Client: The target is a DUF982 domain-containing protein from Mesorhizobium: MEGDAFRQPVFVGENGYIQKIDCVMDAIEFLEEWPVEKRGLLHAAACEACYSAYDGRKPVEAAHKAFTTWARKIGVIEDVPTAPPWMTGPKISNADLL

The starting binder is an antibody Fv: VH: QVQLVQSGAEVKKPGASVKVSCKAFGYTFTNAYIHWVRQAPGQGLEWVGWIDADSGETNYAQKFQGRVTMTRDTSISTAYMELSRLRSDDTAVYYCARQLKDDLLRPIWGQGTMVTVSS VL: DIQMTQSPSSVSASVGDRVTIACRASESVNVDLNWYQQRPGKAPQLLIYAADDLESGVPSRFSGSGSGTDFTLTINSLQPEDFATYYCQQINLQGETFGGGTKLEIK

Predicted complex (target, then binder):
């Protein structure tokens, strides 16, 4: 049921923690945990794109793009191929290493 | 090929009503809010309100409460704004603008409809 | 309601000049602020969205900056086609507000 994997994961970080976002549901959870008072229209658009992808109404790539756009604007994107081993975050698959 | 095409210019007398249409092309009509914005001659832009093209929910600027009605017909991808009890200071160009629910900061504007209210 | 104060109301400038237009919100709008150019007789055209992102096809001499309450549109090296009126717009789903506009005129 969860054919919502991203072709490329998005790594996000805050307060020294790096988290791997590698599917639509991971993106939804990150967006829903974002403080309500810091939400803007890019957050709302990312939520809509992700919900639409989760429901099968729009492509997963649209959710990936909208999530990445929001994450870059607010400055949480980490430009690393993998999270450092000592930072807690989503499990990194064997295909993500290199 | 995304565009909004509005109905033609209108001339009305004070006390009448006007209904402006905005037909959408090239996108999923129900995936958007349709905003209406007006501009009196030589003046700035003034927000009138929006309609959710999917649900039909509306939100009007306080200044227009009680005089404006926004509707849509999803079968022909068209939004409407009706303004009643017209006054001469309602003379303006009325624009529709589409705001996608997954791209809320990049609206597309219609060409505008001139509404002239004169005795 | 959020009040948008745009300054100056008009600017006279020459081709090649650098112009800065300011927009101030009465309360924080995060980055939910757009800039428009409007030429006479035309619909407004989006220049900058989300405070500092350039719309497709807009020349790089335009730039936006700011967040929260204070925002700036900058035009580097003015061209003849840049003489127009500029508006900022705050966007939220409870309502939208435009700045009063800045008319950019040739000196």
């Amino acid at each position: 049921m969860e054919g919502d994997a991203f072709r490329q994961p998005v790594f996000v970080g805050e307060n020294g923690y790096i988290q791997k976002i590698d599917c639509v549901m991971d993106a939804i959870e990150f967006l829903e945990e974002w403080p309500v008072e810091k939400r803007g229209l890019l957050h709302a658009a990312a939520c809509e794109a992700c919900y639409s992808a989760y429901d099968g109404r729009k492509p997963v790539e649209a959710a990936h793009k909208a999530f990445t756009t929001w994450a870059r604007k607010i400055g949480v994107i980490e430009d690393v191929p993998t999270a450092p081993p000592w930072m807690t975050g989503p499990k990194i698959s064997n295909a993500d290493l290199l | 090929q995304v565009q909004l095409v509005q109905s033609g210019a209108e001339v009305k007398k004070p006390g009448a009503s006007v209904k402006v249409s905005c037909k959408a092309f090239g996108y999923t009509f129900t995936n958007a809010y349709i905003h209406w914005v007006r501009q009196a001659p030589g003046q700035g832009l003034e927000w009138v309100g929006w309609i959710d093209a999917d649900s039909g929910e509306t939100n009007y600027a306080q200044k227009f409460q009680g005089r404006v009605t926004m509707t849509r017909d999803t079968s022909i991808s068209t939004a409407y704004m009706e303004l009643s009890r017209l006054r001469s200071d309602d003379t303006a160009v009325y624009y529709c603008a589409r705001q996608l629910k997954d791209d809320l900061l990049r609206p597309i504007w219609g060409q505008g409809t001139m509404v002239t209210v004169s005795s | 309601d959020i009040q948008m104060t745009q300054s100056p109301s008009s600017v006279s400038a020459s081709v090649g000049d650098r112009v800065t237009i300011a927009c101030r919100a009465s309360e924080s709008v995060n980055v939910d602020l757009n800039w428009y150019q409007q030429r006479p007789g035309k619909a407004p055209q989006l220049l900058i969205y989300a405070a500092d992102d350039l719309e497709s096809g807009v020349p790089s001499r335009f730039s936006g900056s700011g967040s929260g309450t204070d925002f700036t549109l900058t035009i580097n090296s003015l061209q003849p086609e840049d003489f127009a009126t500029y508006y900022c717009q705050q966007i939220n789903l409870q309502g939208e507000t435009f700045g009063g506009g800045t008319k950019l005129e040739i000196k």

Where do they meet?

Consultant: The site combines helical residues L41, L42, A44, A45, E48, A49, K73 and I74 with loop residues E37 to G40 and K58. Target residues have no prefix, while H: and L: mark the binder's heavy and light chains, each numbered sequentially. Every structure and every verdict on binding here is computed, not measured.

In CDR-H3, H:L104 rests on L41, A44 and A45, and H:L105 on L41 and L42. H:K101 and H:D102 lie against E48, with H:D102 also forming a salt bridge to K58. The light chain meets the stretch from K38 to L41 and gathers around K73.

Client: What happens with L:V31Y and L:N92S together?

Consultant: This design is more likely to bind than the start, by the model. In CDR-L1, valine contacts only K73, whereas the larger tyrosine also reaches I74. In CDR-L3, the serine grazes L41, where asparagine has no steady contact. L:N30 loses its hydrogen bond to the K38 backbone. The ring's wider coverage may explain the gain, but the substitutions are not tested separately. Both go into the parent, the best design so far, against which the next is compared.

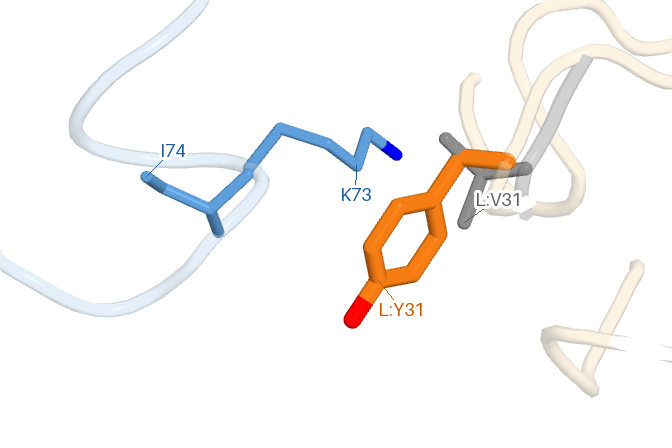
L:V31Y beside K73 and I74, with the old side chain gray, the new one orange and target residues blue. The close-ups each come from a single predicted structure, whose polar contacts are dashed; some don't hold up in repeat predictions, and the text doesn't count them.

Client: What about H:D103F?

Consultant: The model makes it less likely to bind, so the parent stays. This CDR-H3 aspartate only brushes A45, while phenylalanine settles against L42. A new hydrophobic contact looks attractive, and the contacts alone do not explain the decline.

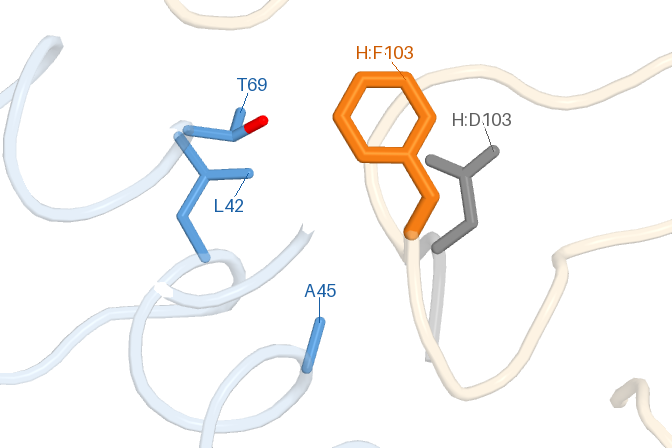
H:D103F with target residues L42, A45 and T69.

Client: And H:Q99A?

Consultant: Binding is predicted to be more likely, and the alanine joins the parent. The glutamine, early in CDR-H3, just grazes L41, and alanine has no steady target contact. Removing a flexible polar group near a hydrophobic residue may let neighboring side chains settle, though that is an inference.

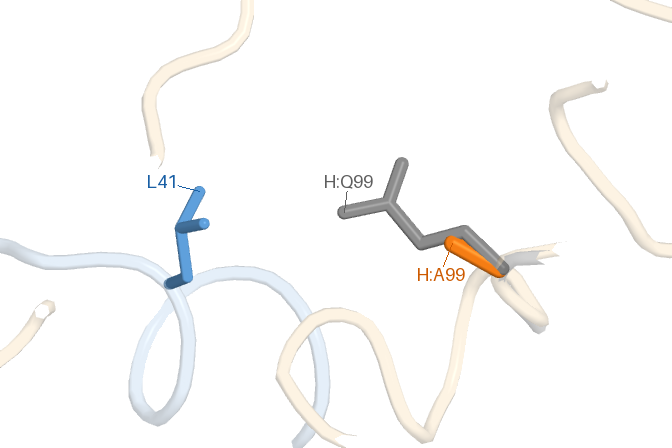
H:Q99A near target residue L41.

Client: How do H:K101D and H:L104F fare together?

Consultant: They leave the design far less likely to bind, by the model, and are dropped. In the parent, the lysine lies along E48 and the leucine against L41. The variant cannot be placed reliably, so its contacts are unknown. Aspartate could repel E48, the phenyl ring could crowd L41, or both.

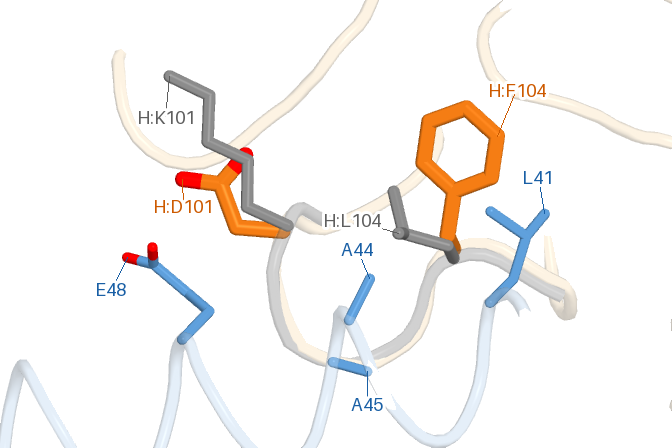
H:K101D and H:L104F laid onto the parent's pose, with L41, A44, A45 and E48.

Client: What does L:D32G do?

Consultant: It makes binding far less likely in the prediction, so the aspartate stays. This CDR-L1 residue fits against G40 and L41 and hydrogen-bonds to the L41 backbone. With glycine, no dependable pose emerges. A carboxylate is well suited to accepting a bond from an exposed backbone amide at the start of a helix, and glycine probably removes that anchor.

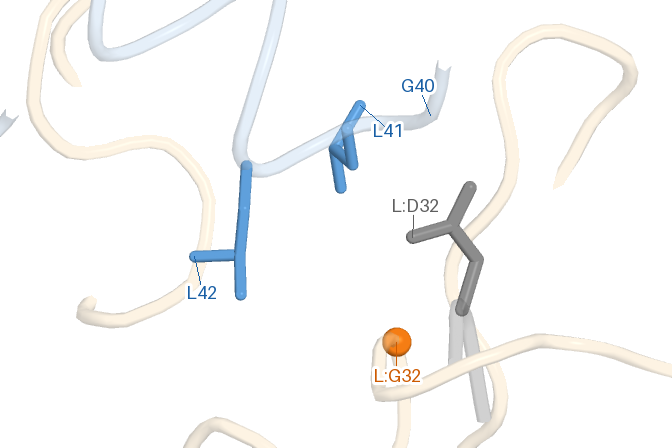
L:D32G beside target residues G40, L41 and L42.

Client: And L:D32F, at the same position?

Consultant: That design is also far less likely to bind, by the model, and is set aside. Its placement is uncertain too. Phenylalanine offers plenty of surface for G40 and L41, but its side chain cannot replace the hydrogen bond. Bulk alone seems unable to stand in for aspartate.

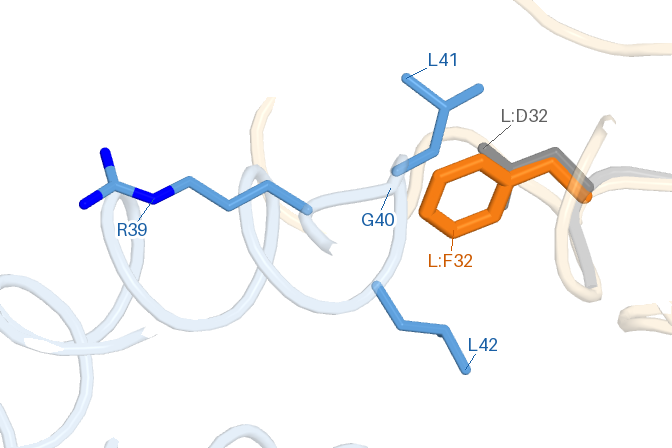
L:D32F superimposed on the parent's pose, with R39, G40, L41 and L42.

Client: Suppose H:L104G is combined with L:D32G.

Consultant: The model finds that pair far less likely to bind, and the parent stands. Both original side chains contact L41, and without them there is no trustworthy pose. Because L:D32G causes a large drop alone, this design says little about the cost of H:L104G.

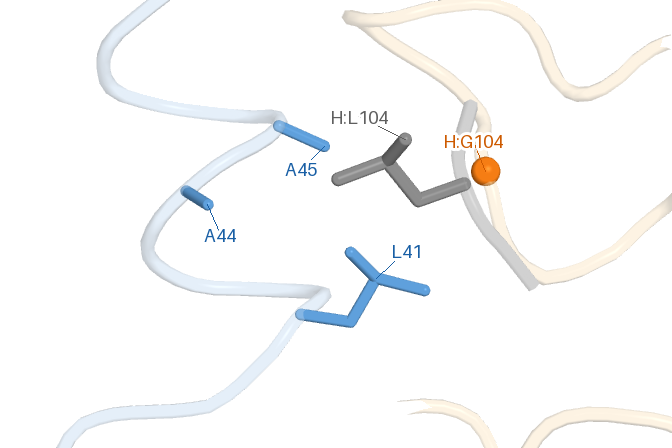
H:L104G with target residues L41, A44 and A45.

Client: What about L:D32A with L:S92Y?

Consultant: Predicted binding is far less likely, and neither is kept. Alanine lacks the carboxylate that meets the L41 backbone, while tyrosine puts a large ring where serine only skims L41. The new contacts cannot be read with confidence. Losing the aspartate could suffice, given the other substitutions there, but the tyrosine may contribute.

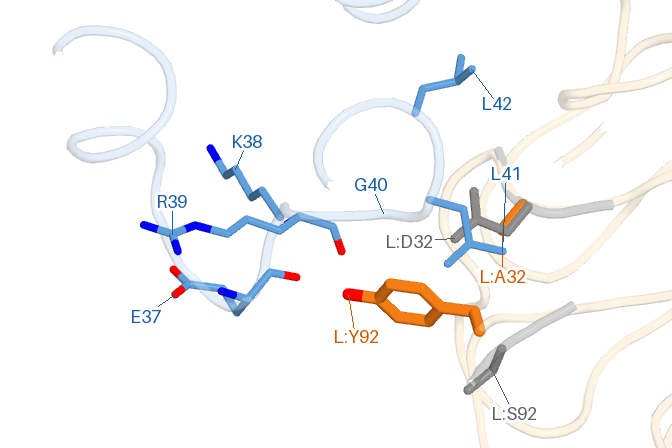
L:D32A and L:S92Y laid onto the parent's pose, beside target residues E37 through L42.

Client: How does H:L104D with H:L105F compare?

Consultant: It is far less likely to bind than the parent, by the model, so both leucines remain. H:F105 keeps the contacts with L41 and L42 and adds A45. However, H:D104 has no steady contact where leucine meets L41, and H:K101 leaves E48. A charge beside hydrophobic surface is a plausible cause, although the larger ring might also displace the loop.

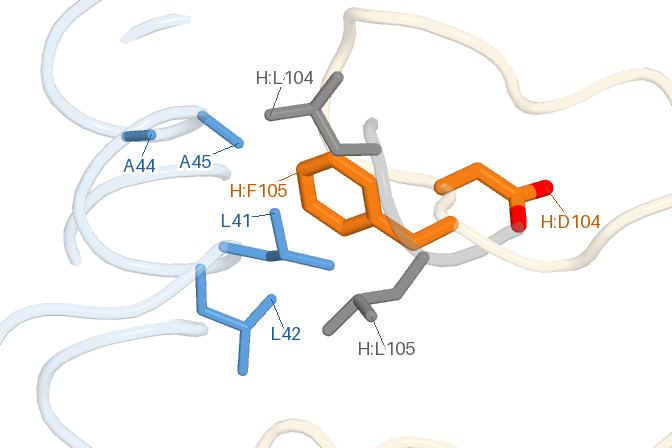
H:L104D and H:L105F with L41, L42, A44 and A45.

Client: What comes of L:A50Y?

Consultant: The design becomes far less likely to bind, according to the model, and alanine is retained. Either residue at this CDR-L2 position hydrogen-bonds to K73 through its own backbone. Tyrosine additionally reaches L42, but H:L105 loses its contact with that same residue. The ring appears to compete for space that the heavy chain already uses well.

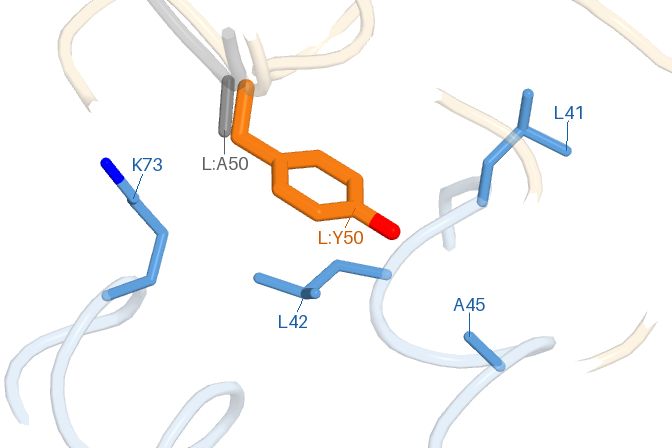
L:A50Y among target residues L41, L42, A45 and K73.

Client: And H:D102S together with H:L104I?

Consultant: By the model, binding is far less likely, so the parent is unchanged. The aspartate lies against E48 and A49 and pairs with K58, whereas serine makes only glancing contact with A45 and K58. H:K101 also loses E48. Isoleucine still meets L41, which points suspicion toward the serine, but its different branching could matter as well.

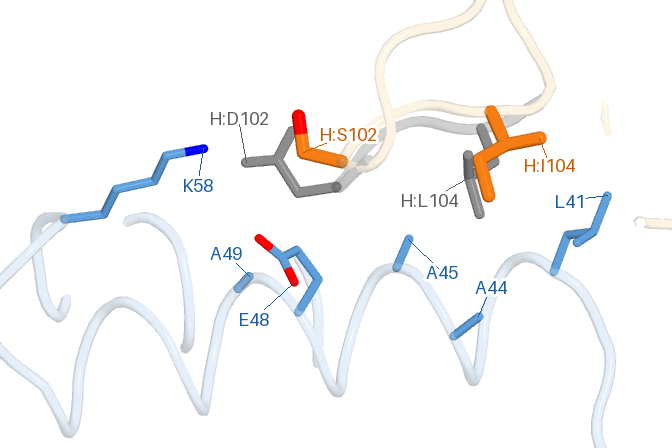
H:D102S and H:L104I with L41, A45, E48, A49 and K58.

Client: What about L:N30Q and L:I91L?

Consultant: This pair is more likely to bind, by the model, and becomes the parent. The asparagine, by now hydrogen-bonded to the R39 backbone, gives way to a longer glutamine that lies against K38. In CDR-L3, leucine touches L41 more lightly than isoleucine does. These contacts offer no clear reason for the gain, and neither substitution can take the credit alone.

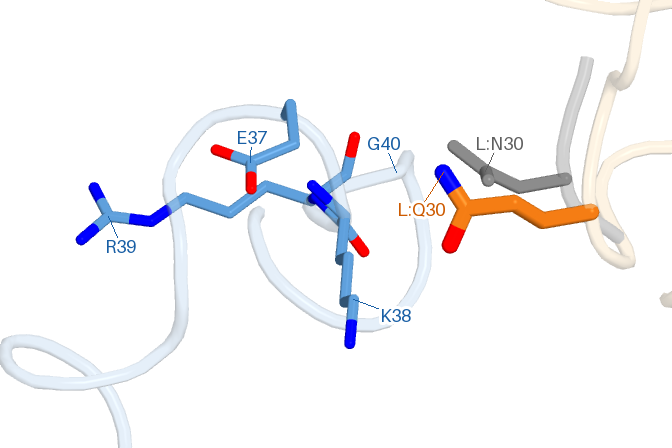
L:N30Q beside target residues E37, K38, R39 and G40.

Client: How do H:K101R and H:D102N do?

Consultant: They make the design less likely to bind in the model and are not carried forward. Arginine contacts E48 as lysine does. Asparagine keeps A49 but loses the aspartate's contact with E48 and its salt bridge to K58. The missing negative charge is the readier explanation, though arginine is not tested alone.

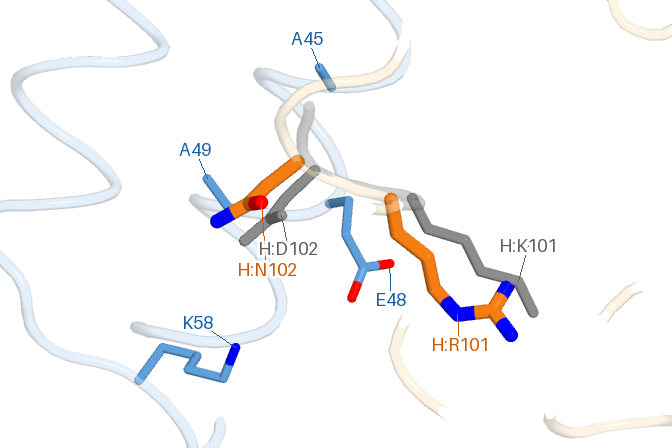
H:K101R and H:D102N with A45, E48, A49 and K58.

Client: What is the effect of L:Y31F?

Consultant: The design is about as likely to bind as the parent, by the model, and tyrosine stays. In this parent, tyrosine rests on K73 and hydrogen-bonds to its backbone. Phenylalanine keeps the packing without the bond, suggesting that the hydroxyl adds little.

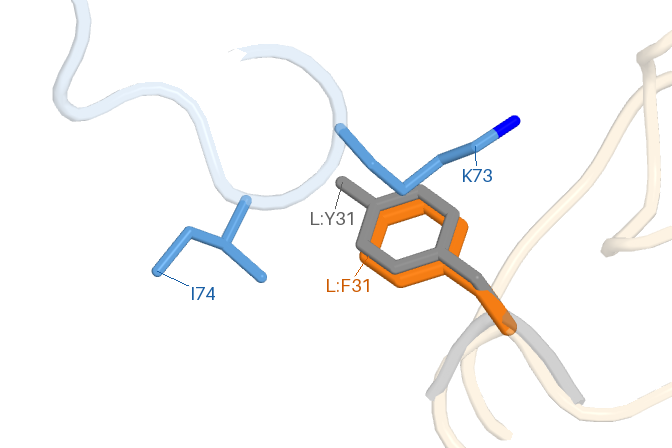
L:Y31F beside target residues K73 and I74.

Client: And L:L91I with L:E96D?

Consultant: Binding comes out less likely in the prediction, so neither is adopted. Isoleucine restores the fuller contact with L41, while neither acid at light position 96 steadily touches the target. The contacts do not explain this result. An effect on the shape of CDR-L3 is possible from either substitution.

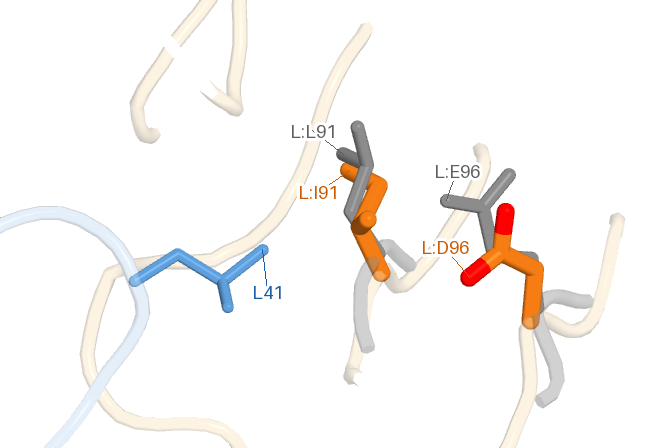
L:L91I and L:E96D with target residue L41.

Client: What happens with L:Y31D?

Consultant: The model judges it less likely to bind, and the parent keeps tyrosine. Aspartate still contacts K73, but it loses the backbone hydrogen bond and forms no salt bridge. Since phenylalanine gives up that bond at no evident cost, the likelier cause is the missing ring, or extra negative charge near L:D52 and L:D53, which already pair with K73.

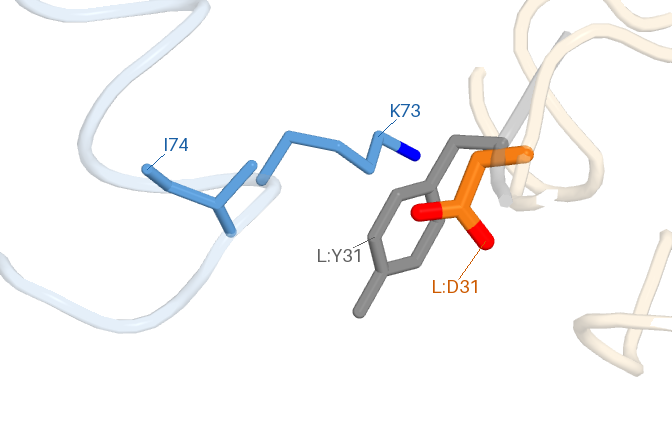
L:Y31D beside target residues K73 and I74.

Client: What about H:N31D, on the heavy chain?

Consultant: It is more likely to bind, by the model, and enters the parent. This CDR-H1 asparagine scarcely reaches K58, whereas the similarly sized aspartate forms a salt bridge with it. H:D102 loses its own bridge to K58, so the lysine changes partners. The new pairing may have better geometry, or the lysine may benefit from more acidic surroundings.

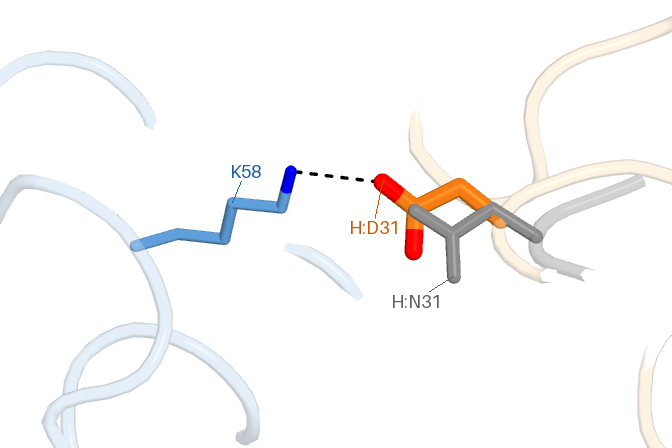
H:N31D with target residue K58.

Client: And H:D103W?

Consultant: That design is predicted to be less likely to bind, so aspartate remains. Tryptophan lies against L42 and T69, replacing a faint contact with A45. As with phenylalanine here, added contact brings no benefit. The aspartate may support the loop's shape or suit a position open to water, but the contacts do not settle it.

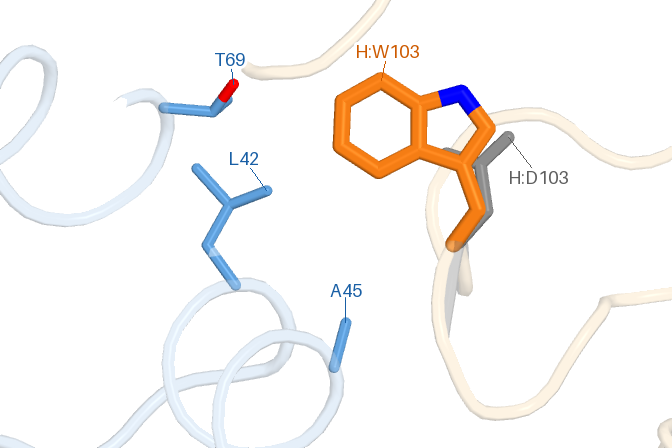
H:D103W with target residues L42, A45 and T69.

Client: Which design is best overall?

Consultant: The one carrying H:N31D, H:Q99A, L:N30Q, L:V31Y, L:I91L and L:N92S. By the model, it is far more likely to bind than the start, and its interface is predicted with confidence. Its sequence is: VH: QVQLVQSGAEVKKPGASVKVSCKAFGYTFTDAYIHWVRQAPGQGLEWVGWIDADSGETNYAQKFQGRVTMTRDTSISTAYMELSRLRSDDTAVYYCARALKDDLLRPIWGQGTMVTVSS VL: DIQMTQSPSSVSASVGDRVTIACRASESVQYDLNWYQQRPGKAPQLLIYAADDLESGVPSRFSGSGSGTDFTLTINSLQPEDFATYYCQQLSLQGETFGGGTKLEIK

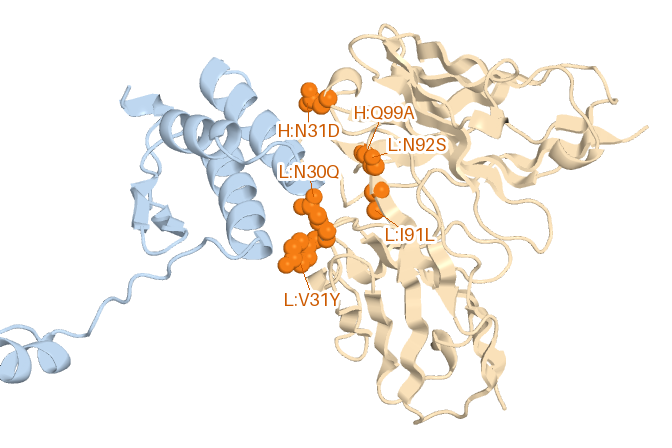
The whole final complex, with the target pale blue, the binder pale orange and side chains that differ from the start as orange spheres.

Client: So what does this target want from a binder?

Consultant: The predictions favor a hydrophobic center with precisely placed polar groups around it. Leucines at H:L104 and H:L105 cover L41 and L42, although their replacements appear only in paired substitutions. Beside them, L:D32 bonds to the L41 backbone, and every design lacking it fares far worse.

At K73, the predictions favor an aromatic ring, either L:Y31 or L:F31, and a small L:A50, alongside the salt bridges from L:D52 and L:D53. Across the site, they favor an acid at H:D31 facing K58, with H:K101 against E48 and H:D102 against E48 and A49. Alanine is preferred to glutamine at heavy position 99, and L:Q30, which meets K38, is favored in company with L:L91.

They argue against replacing L:D32, putting aspartate at light position 31, or adding large rings at H:D103 or L:A50, where extra contact with the target comes with a lower predicted chance of binding.